The target is protein adenylyltransferase, with the sequence: MKTLEEIISILKKHRDEIKREFKAEIIGVFGSYARGEGKPDSDIDILVRFMEGATVFDLVGLAEYLEEKLGVRVDIVSERALRPELKDRILKEVVIV

The starting antibody Fv, numbered sequentially along each chain, was: VH: QVQLVQSGAEVKKPGSSVKVSCKASGYWSDDYLISWVRQAPGQGLEYLGYIASYVGEINYNDKFKGRVTITADKSTSTAYMELSSLRSEDTAVYYCARAFMQGGVYKFDVWGQGTMVTVSS VL: DVVMTQSPLSLPVTLGQPASISCRSSQSLSDKRDLRFFYWFQQRPGQSPRRLIYKVSNRASGVPDRFSGSGSGTDFTLKISRVEAEDVGVYYCMQFVQKTMTFGQGTKLEIK

Here is the predicted structure of the unmutated complex.
């Protein structure tokens, strides 16, 4: 199982490619992995900002790309889609990439 | 556990508009795609459009040439489809269907119960 | 425009016997990304469509293992190894490519 530090390192390494290929900016990691509660079968929660012109196919492509690089299922959460009642909690726990 | 509950049946006159709602129960906070599909009596399924608030995308079937408007209200977990300039051939059952992304694929896991729209003079 | 053509459109089957439904796409779906967006749905009489198969061959939750999907390129198949009474209904293939959901015409499965 990869550590949070390893996950962040991989995300940082591929930041420019992710932006170019999927019209996405990685904001950070949150959820169980950010809280140190991750398990081998847990998804990695990744907060992402999608740029103008992004489509559902960019989302699917990014998910596939990140799962390949990380070796674990990912749950991509779009910043644009955050409900106001969840936003404060997620932003407090997110570990910035 | 997740259900999509649609608004009730409607009878409309030609030239008017209809707005069908689709409310998600359980967890639906914007990480889903909502698609709209209709079925005329005795016919197959026809795609109308989808909203993917997650990436900020709304897409429509060109066949309807601006007659369809799809929106969503995050605060009520409700999606809407409005069809304007109704014609008798728009008589159909209108369905919403939800998809969520998992493992790099969209899974269309839930369909609403359908809303019958009858267009007659 | 992609066209999905199902055959047969009407499929009478004897209980306990196998059934096979074909779906042909006017465009090849050989790219692994396109195959992610190929589906089968089941619609029982008087009911909404329901999930059946996703990603060509994956059974959705709650779908019996007598249902299987296969295919690539332009040719896709849904098989039912032993038809049961509750399998009566209309079966639709669908692909979600180029921002469009395209359904086949439907195959009506009936018990003869």
């Amino acid at each position: 199982m990869k550590t949070l530090e390893e996950i962040i390192s991989i995300l940082k390494k591929h930041r420019d490619e992710i932006k170019r290929e999927f019209k996405a900016e990685i904001i950070g990691v949150f959820g169980s992995y950010a809280r140190g509660e991750g398990k081998p079968d847990s998804d990695i929660d990744i907060l992402v900002r999608f740029m103008e012109g992004a489509t559902v196919f960019d989302l699917v492509g990014l998910a596939e790309y990140l799962e390949e690089k990380l070796g674990v299922r990912v749950d991509i959460v779009s910043e644009r889609a955050l409900r106001p009642e969840l936003k404060d909690r997620i932003l407090k726990e997110v570990v910035i990439v | 556990q997740v259900q999509l509950v649609q608004s009730g049946a409607e009878v409309k006159k030609p030239g008017s508009s209809v707005k069908v709602s689709c409310k998600a129960s359980g967890y639906w906070s914007d990480d889903y795609l909502i698609s709209w599909v209709r079925q005329a009596p005795g016919q197959g399924l026809e795609y109308l459009g989808y909203i993917a608030s997650y990436v900020g995308e709304i897409n429509y079937n060109d066949k309807f040439k601006g007659r369809v408007t799809i929106t969503a209200d995050k605060s009520t977990s409700t999606a809407y489809m409005e069809l304007s300039s109704l014609r008798s051939e728009d008589t159909a059952v209108y369905y919403c269907a939800r998809a969520f992304m998992q493992g790099g694929v969209y899974k269309f896991d839930v369909w609403g119960q359908g809303t019958m729209v009858t267009v007659s003079s | 425009d992609v066209v999905m053509t199902q055959s047969p459109l009407s499929l009478p089957v004897t209980l306990g016997q196998p059934a096979s439904i074909s779906c042909r796409s006017s465009q090849s779906l050989s790219d692994k990304r396109d195959l992610r967006f190929f589906y089968w749905f089941q619609q029982r009489p008087g009911q909404s469509p329901r999930r059946l198969i996703y990603k060509v061959s994956n059974r959705a939750s709650g779908v019996p293992d007598r249902f299987s999907g296969s295919g690539s390129g332009t040719d896709f198949t849904l098989k039912i190894s032993r038809v049961e009474a509750e399998d009566v209904g209309v079966y639709y293939c669908m692909q979600f490519v180029q921002k469009t959901m395209t359904f086949g015409q439907g195959t009506k499965l009936e018990i003869k």

All structures and changes in binding described here were computed, not measured.

## Trial 1: heavy-chain Y54L and E57I, light-chain F96I

Heavy-chain Y54 lay against target L59, I76, V77, S78 and A81, while heavy-chain E57 touched T55 and hydrogen-bonded to the V56 backbone. Light-chain F96 rested on target V56 and F57. With all three made aliphatic, the variant ranked lower, and the starting design remained the parent. It could not be placed reliably on the target, so neither a lost contact nor a single mutation can be blamed.

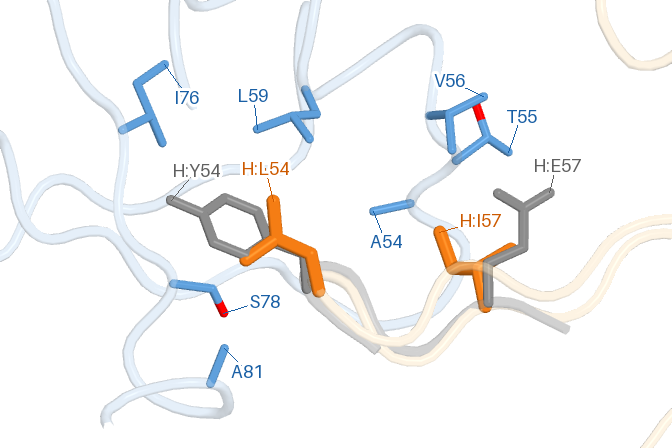
Heavy-chain Y54L and E57I, with old side chains in gray and new ones in orange, near target T55, V56, L59 and S78 in blue. Dashes in these pictures mark polar contacts in a single prediction; the description keeps to bonds found in a majority of the models.

## Trial 2: heavy-chain Y54Q

The same CDR-H2 tyrosine, which also hydrogen-bonded to the backbone of target I76 and V77, became glutamine. This variant was predicted to bind more tightly and became the parent. Glutamine gave up those bonds but still touched target L59 and S78, and its backbone still bonded to S78. A slimmer, flexible side chain may fit more easily beside this strand, though the contacts alone do not explain the gain.

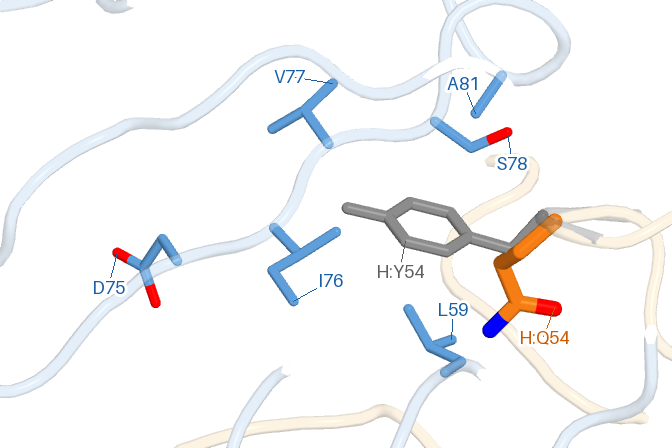
Heavy-chain Y54Q beside target L59, I76, V77 and S78.

## Trial 3: heavy-chain D30E

In CDR-H1, D30 only grazed target A81. Lengthening it to glutamate left the ranking essentially unchanged, and the parent was kept. E30 reached target A81 and R83, and light-chain K32 gained a salt bridge to target E64, but these additions brought no evident net benefit.

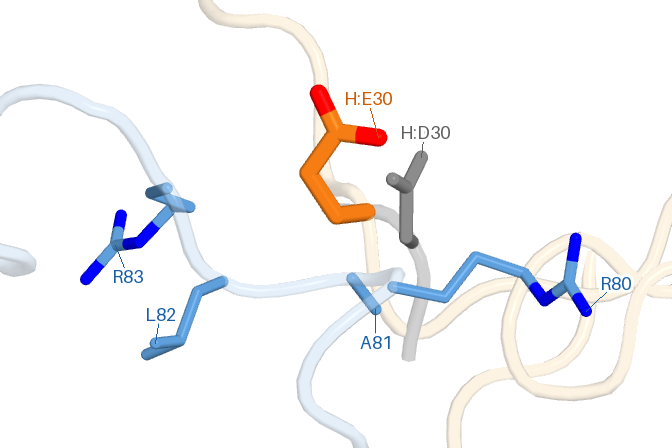
Heavy-chain D30E near target A81 and R83.

## Trial 4: heavy-chain E57V, light-chain R33H and F37W

Heavy-chain E57 held the target's V56 backbone, light-chain R33 skimmed target F22, F57, G61 and E64, and light-chain F37 sat against target F57 and V60. The triple mutant ranked far lower and was dropped. The model gave no dependable structure for it. Valine cannot make glutamate's side-chain hydrogen bond, and tryptophan might crowd the helix, but both explanations are conjecture.

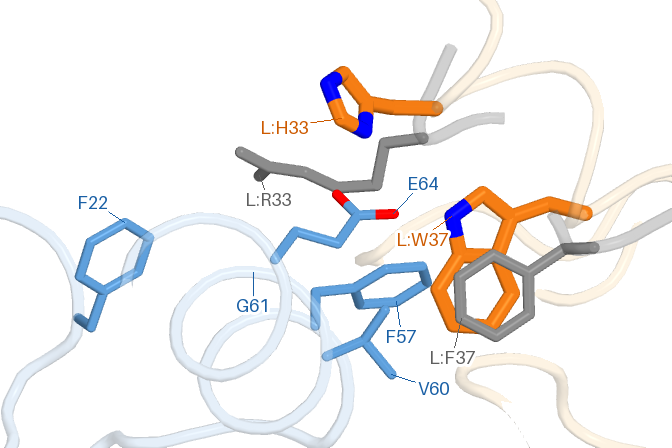
Light-chain F37W and R33H with target F22, F57, V60 and E64.

## Trial 5: heavy-chain A52M

A52, in CDR-H2, made only glancing contact with target V56. With methionine there, the design was predicted to bind far more weakly and was set aside. M52 and heavy-chain L33 both met target V56, while heavy-chain V55 shifted from V56 to L59. Despite the added contact, the position probably has too little room for a long side chain.

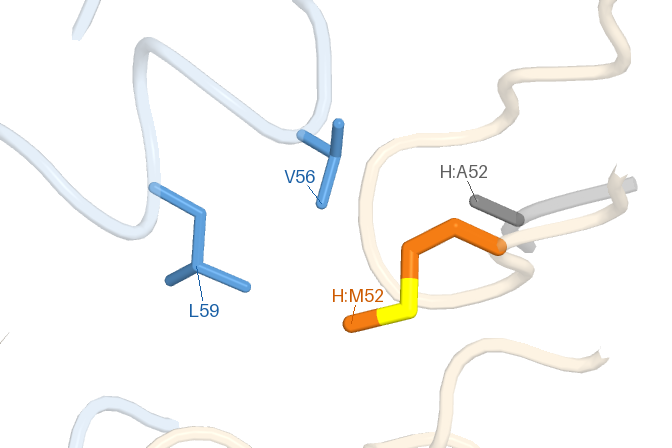
Heavy-chain A52M next to target V56 and L59.

## Trial 6: light-chain K99F

K99, in CDR-L3, leaned on target F57. Phenylalanine in its place ranked about level with the parent and was not adopted. The ring kept F57 and added target T55, suggesting that an aromatic group offers little here beyond what lysine's hydrocarbon stem provides.

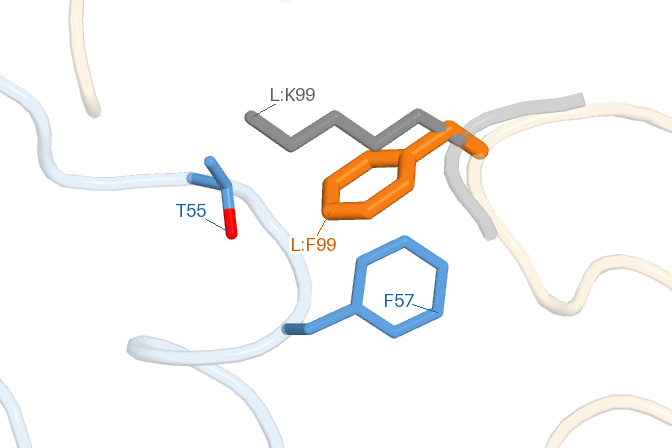
Light-chain K99F with target T55 and F57.

## Trial 7: light-chain K99L

The same lysine on target F57 was next changed to leucine. Predicted binding hardly moved, and the parent stood. Leucine also covered target T55 and F57, so extra hydrophobic surface here seemed to count for little, whatever its shape.

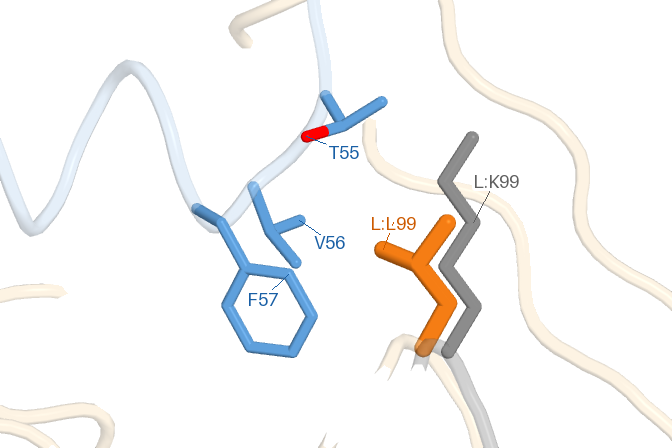
Light-chain K99L near target T55, V56 and F57.

## Trial 8: heavy-chain D30R, E57D and G104A

In the parent, heavy-chain D30 brushed target A81, E57 engaged target T55 and the V56 backbone, and G104 in CDR-H3 scarcely reached target V60 and A63. Together the mutations ranked higher, and all three were carried forward.

R30 just approached target D75. D57 kept the glutamate's contacts and also nestled against target V56, while A104 settled on target A63 and E64. Neighboring heavy-chain M101 gained contact with A63 too. A closer fit along the helix is a plausible reason, though this trial could not apportion the credit.

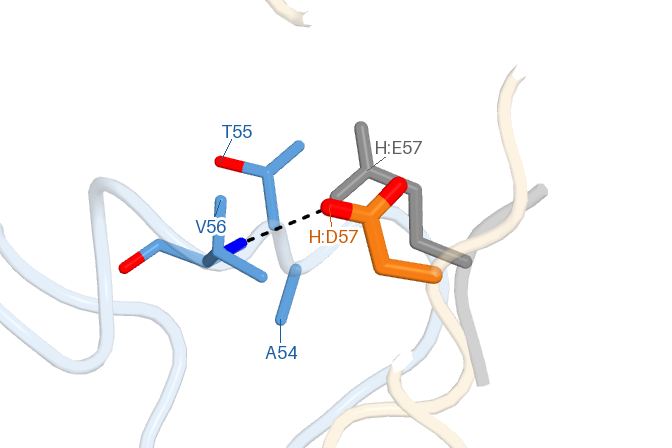
Heavy-chain E57D beside target A54, T55 and V56.

## Trial 9: heavy-chain A104G

This mutation removed only the methyl group resting on target A63 and E64. The revertant was predicted to bind more weakly, so alanine stayed. Glycine again made only faint contact with target V60 and A63. This isolated a contribution from alanine, which probably fills a small gap against the helix and may also stiffen the loop.

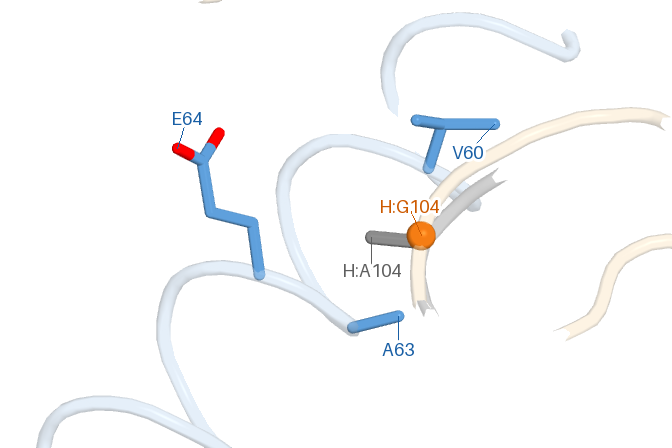
Heavy-chain A104G with target V60, A63 and E64.

## Trial 10: light-chain K99G

K99, now lying across target T55 and F57, lost its side chain altogether. The ranking was much the same, and lysine was retained. Glycine was left with marginal contact to F57, which, with the other substitutions here, suggests that this position contributes little.

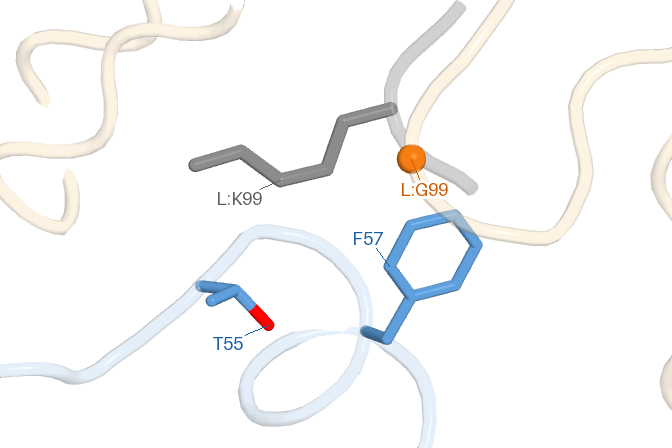
Light-chain K99G near target T55 and F57.

## Trial 11: light-chain R36S

R36, in CDR-L1, lay against target E64 and formed a salt bridge with it. Serine made no appreciable difference to predicted binding, leaving the parent in place. The bridge was gone, and S36 hardly reached E64. The charge pair may have earned little more than it cost in displaced water.

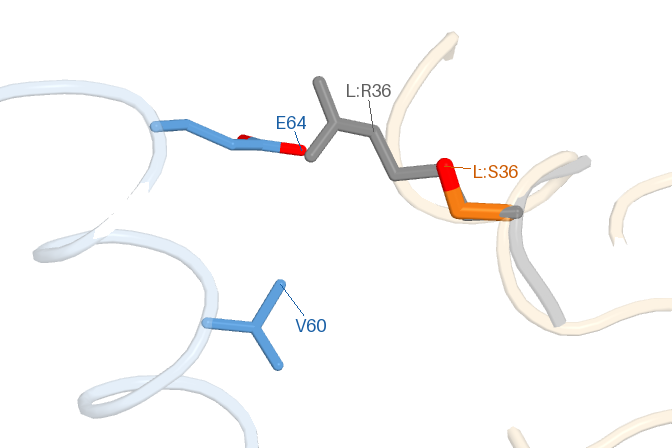
Light-chain R36S beside target V60 and E64.

## Trial 12: heavy-chain D31Y and M101A, light-chain F37L

Heavy-chain D31 skirted target I76, V77 and S78, heavy-chain M101 spanned target L59, V60 and A63, and light-chain F37 covered target F57 and V60. This combination ranked far lower and was discarded.

Y31 gained packing against target I76 and V77, but A101 largely lost the helix and L37 kept only target F57. Thinner hydrophobic cover around target V60 is a likely cause, although the mutations were not separated and the tyrosine may also have hurt.

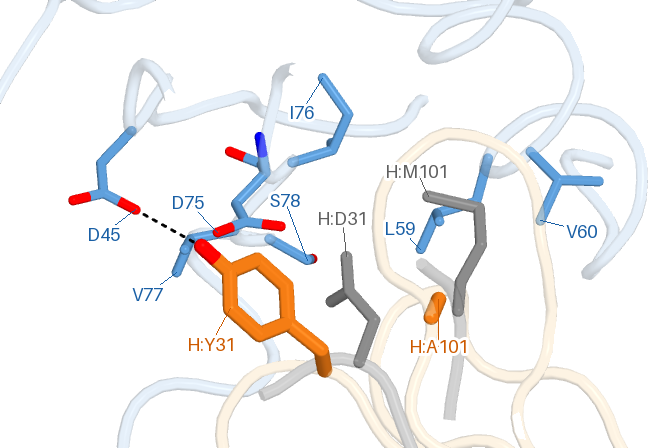
Heavy-chain D31Y and M101A with target L59, V60, I76 and V77.

## Trial 13: heavy-chain G56N

G56, in CDR-H2, was just within reach of target R80. The asparagine variant ranked alongside the parent and was not taken forward. N56 lay against R80, and heavy-chain V55 traded target L59 for V56. Contact with a long, flexible arginine may be worth little.

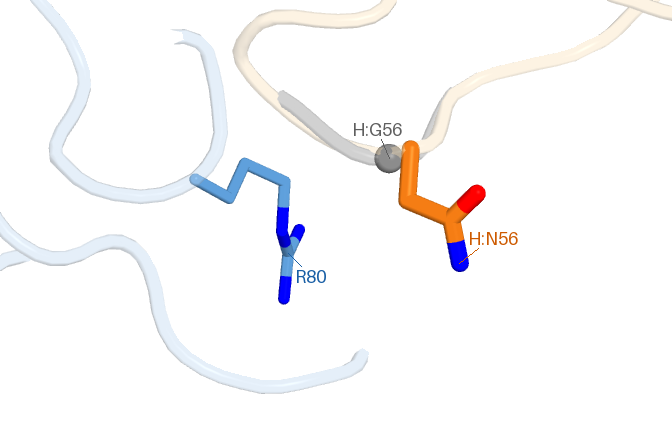
Heavy-chain G56N next to target R80.

## Trial 14: heavy-chain Y106L

Y106, in CDR-H3, pressed on target V56 and V60. The leucine variant was predicted to bind more tightly and became the parent. L106 kept only V60, and heavy-chain D57 and light-chain K99 lost some packing. In CDR-H1, however, R30 formed a salt bridge with target D45, while Y32 met target L59 and hydrogen-bonded to the I76 backbone. Removing the bulky ring may have let the antibody settle toward the target's strands.

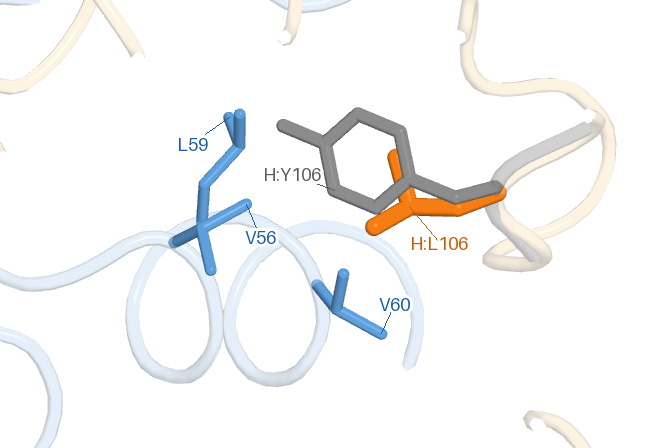
Heavy-chain Y106L with target V56, L59 and V60.

## Trial 15: heavy-chain Y32H

Y32 now touched target L59 and I76 and bonded to the I76 backbone. Histidine left the ranking about where it was, so tyrosine remained. H32 had no persistent target contact, and heavy-chain L106 lost target V60, but the heavy-chain A104 backbone bonded to target E67 and light-chain K99 regained target T55. Either these changes offset one another or the tyrosine's contacts mattered little.

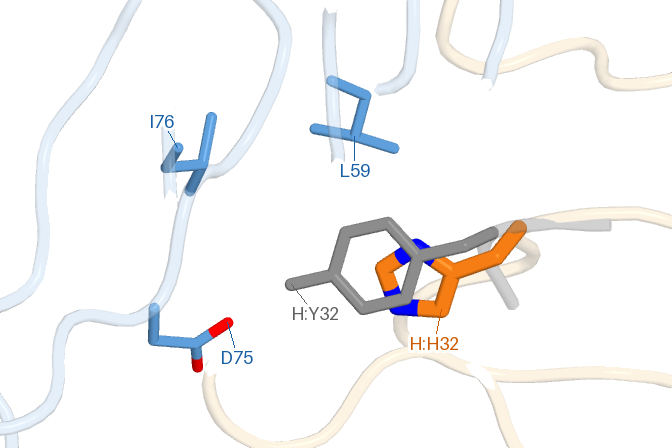
Heavy-chain Y32H near target L59, D75 and I76.

## What the predictions favor

The best design came from trial 14 and carried heavy-chain D30R, Y54Q, E57D, G104A and Y106L. It ranked far higher than the start, with moderate confidence in its predicted interface.

Its sequence was: VH: QVQLVQSGAEVKKPGSSVKVSCKASGYWSRDYLISWVRQAPGQGLEYLGYIASQVGDINYNDKFKGRVTITADKSTSTAYMELSSLRSEDTAVYYCARAFMQGAVLKFDVWGQGTMVTVSS VL: DVVMTQSPLSLPVTLGQPASISCRSSQSLSDKRDLRFFYWFQQRPGQSPRRLIYKVSNRASGVPDRFSGSGSGTDFTLKISRVEAEDVGVYYCMQFVQKTMTFGQGTKLEIK

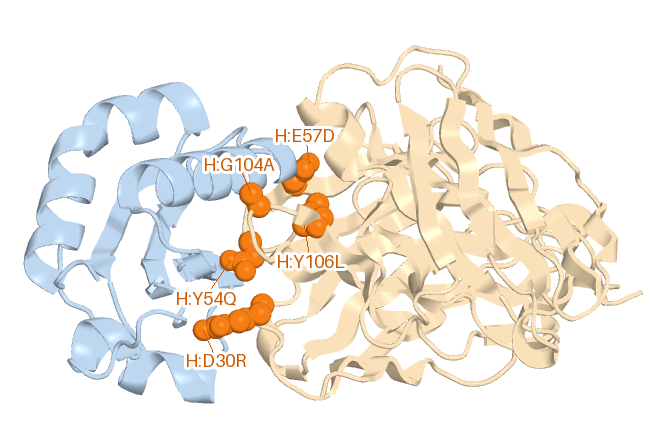
The whole final complex, with the target pale blue, the binder pale orange and side chains that differ from the start as orange spheres.

The predictions favor a close hydrophobic fit to the target helix bearing V56, F57, L59, V60 and A63. Heavy-chain M101, A104 and L106 and light-chain F37 and F96 supplied much of it. Size mattered on the heavy chain: alanine was preferred to glycine at 104 and to methionine at 52, and leucine to tyrosine at 106. M101 and the two phenylalanines seem worth keeping, although they were changed only in combinations.

Around that patch, the predictions favor polar groups that meet the target's backbone: heavy-chain glutamine at 54 beside target S78, and probably an acid at heavy-chain 57 bonding to target V56. Heavy-chain R30 complemented target D45 and D75, though its contribution was never isolated.

They argue against bulk at heavy-chain 52 and, less directly, against stripping the cover from target V60. Little is expected from adding contacts at light-chain 99 or heavy-chain 56, or from preserving the salt bridge at light-chain 36.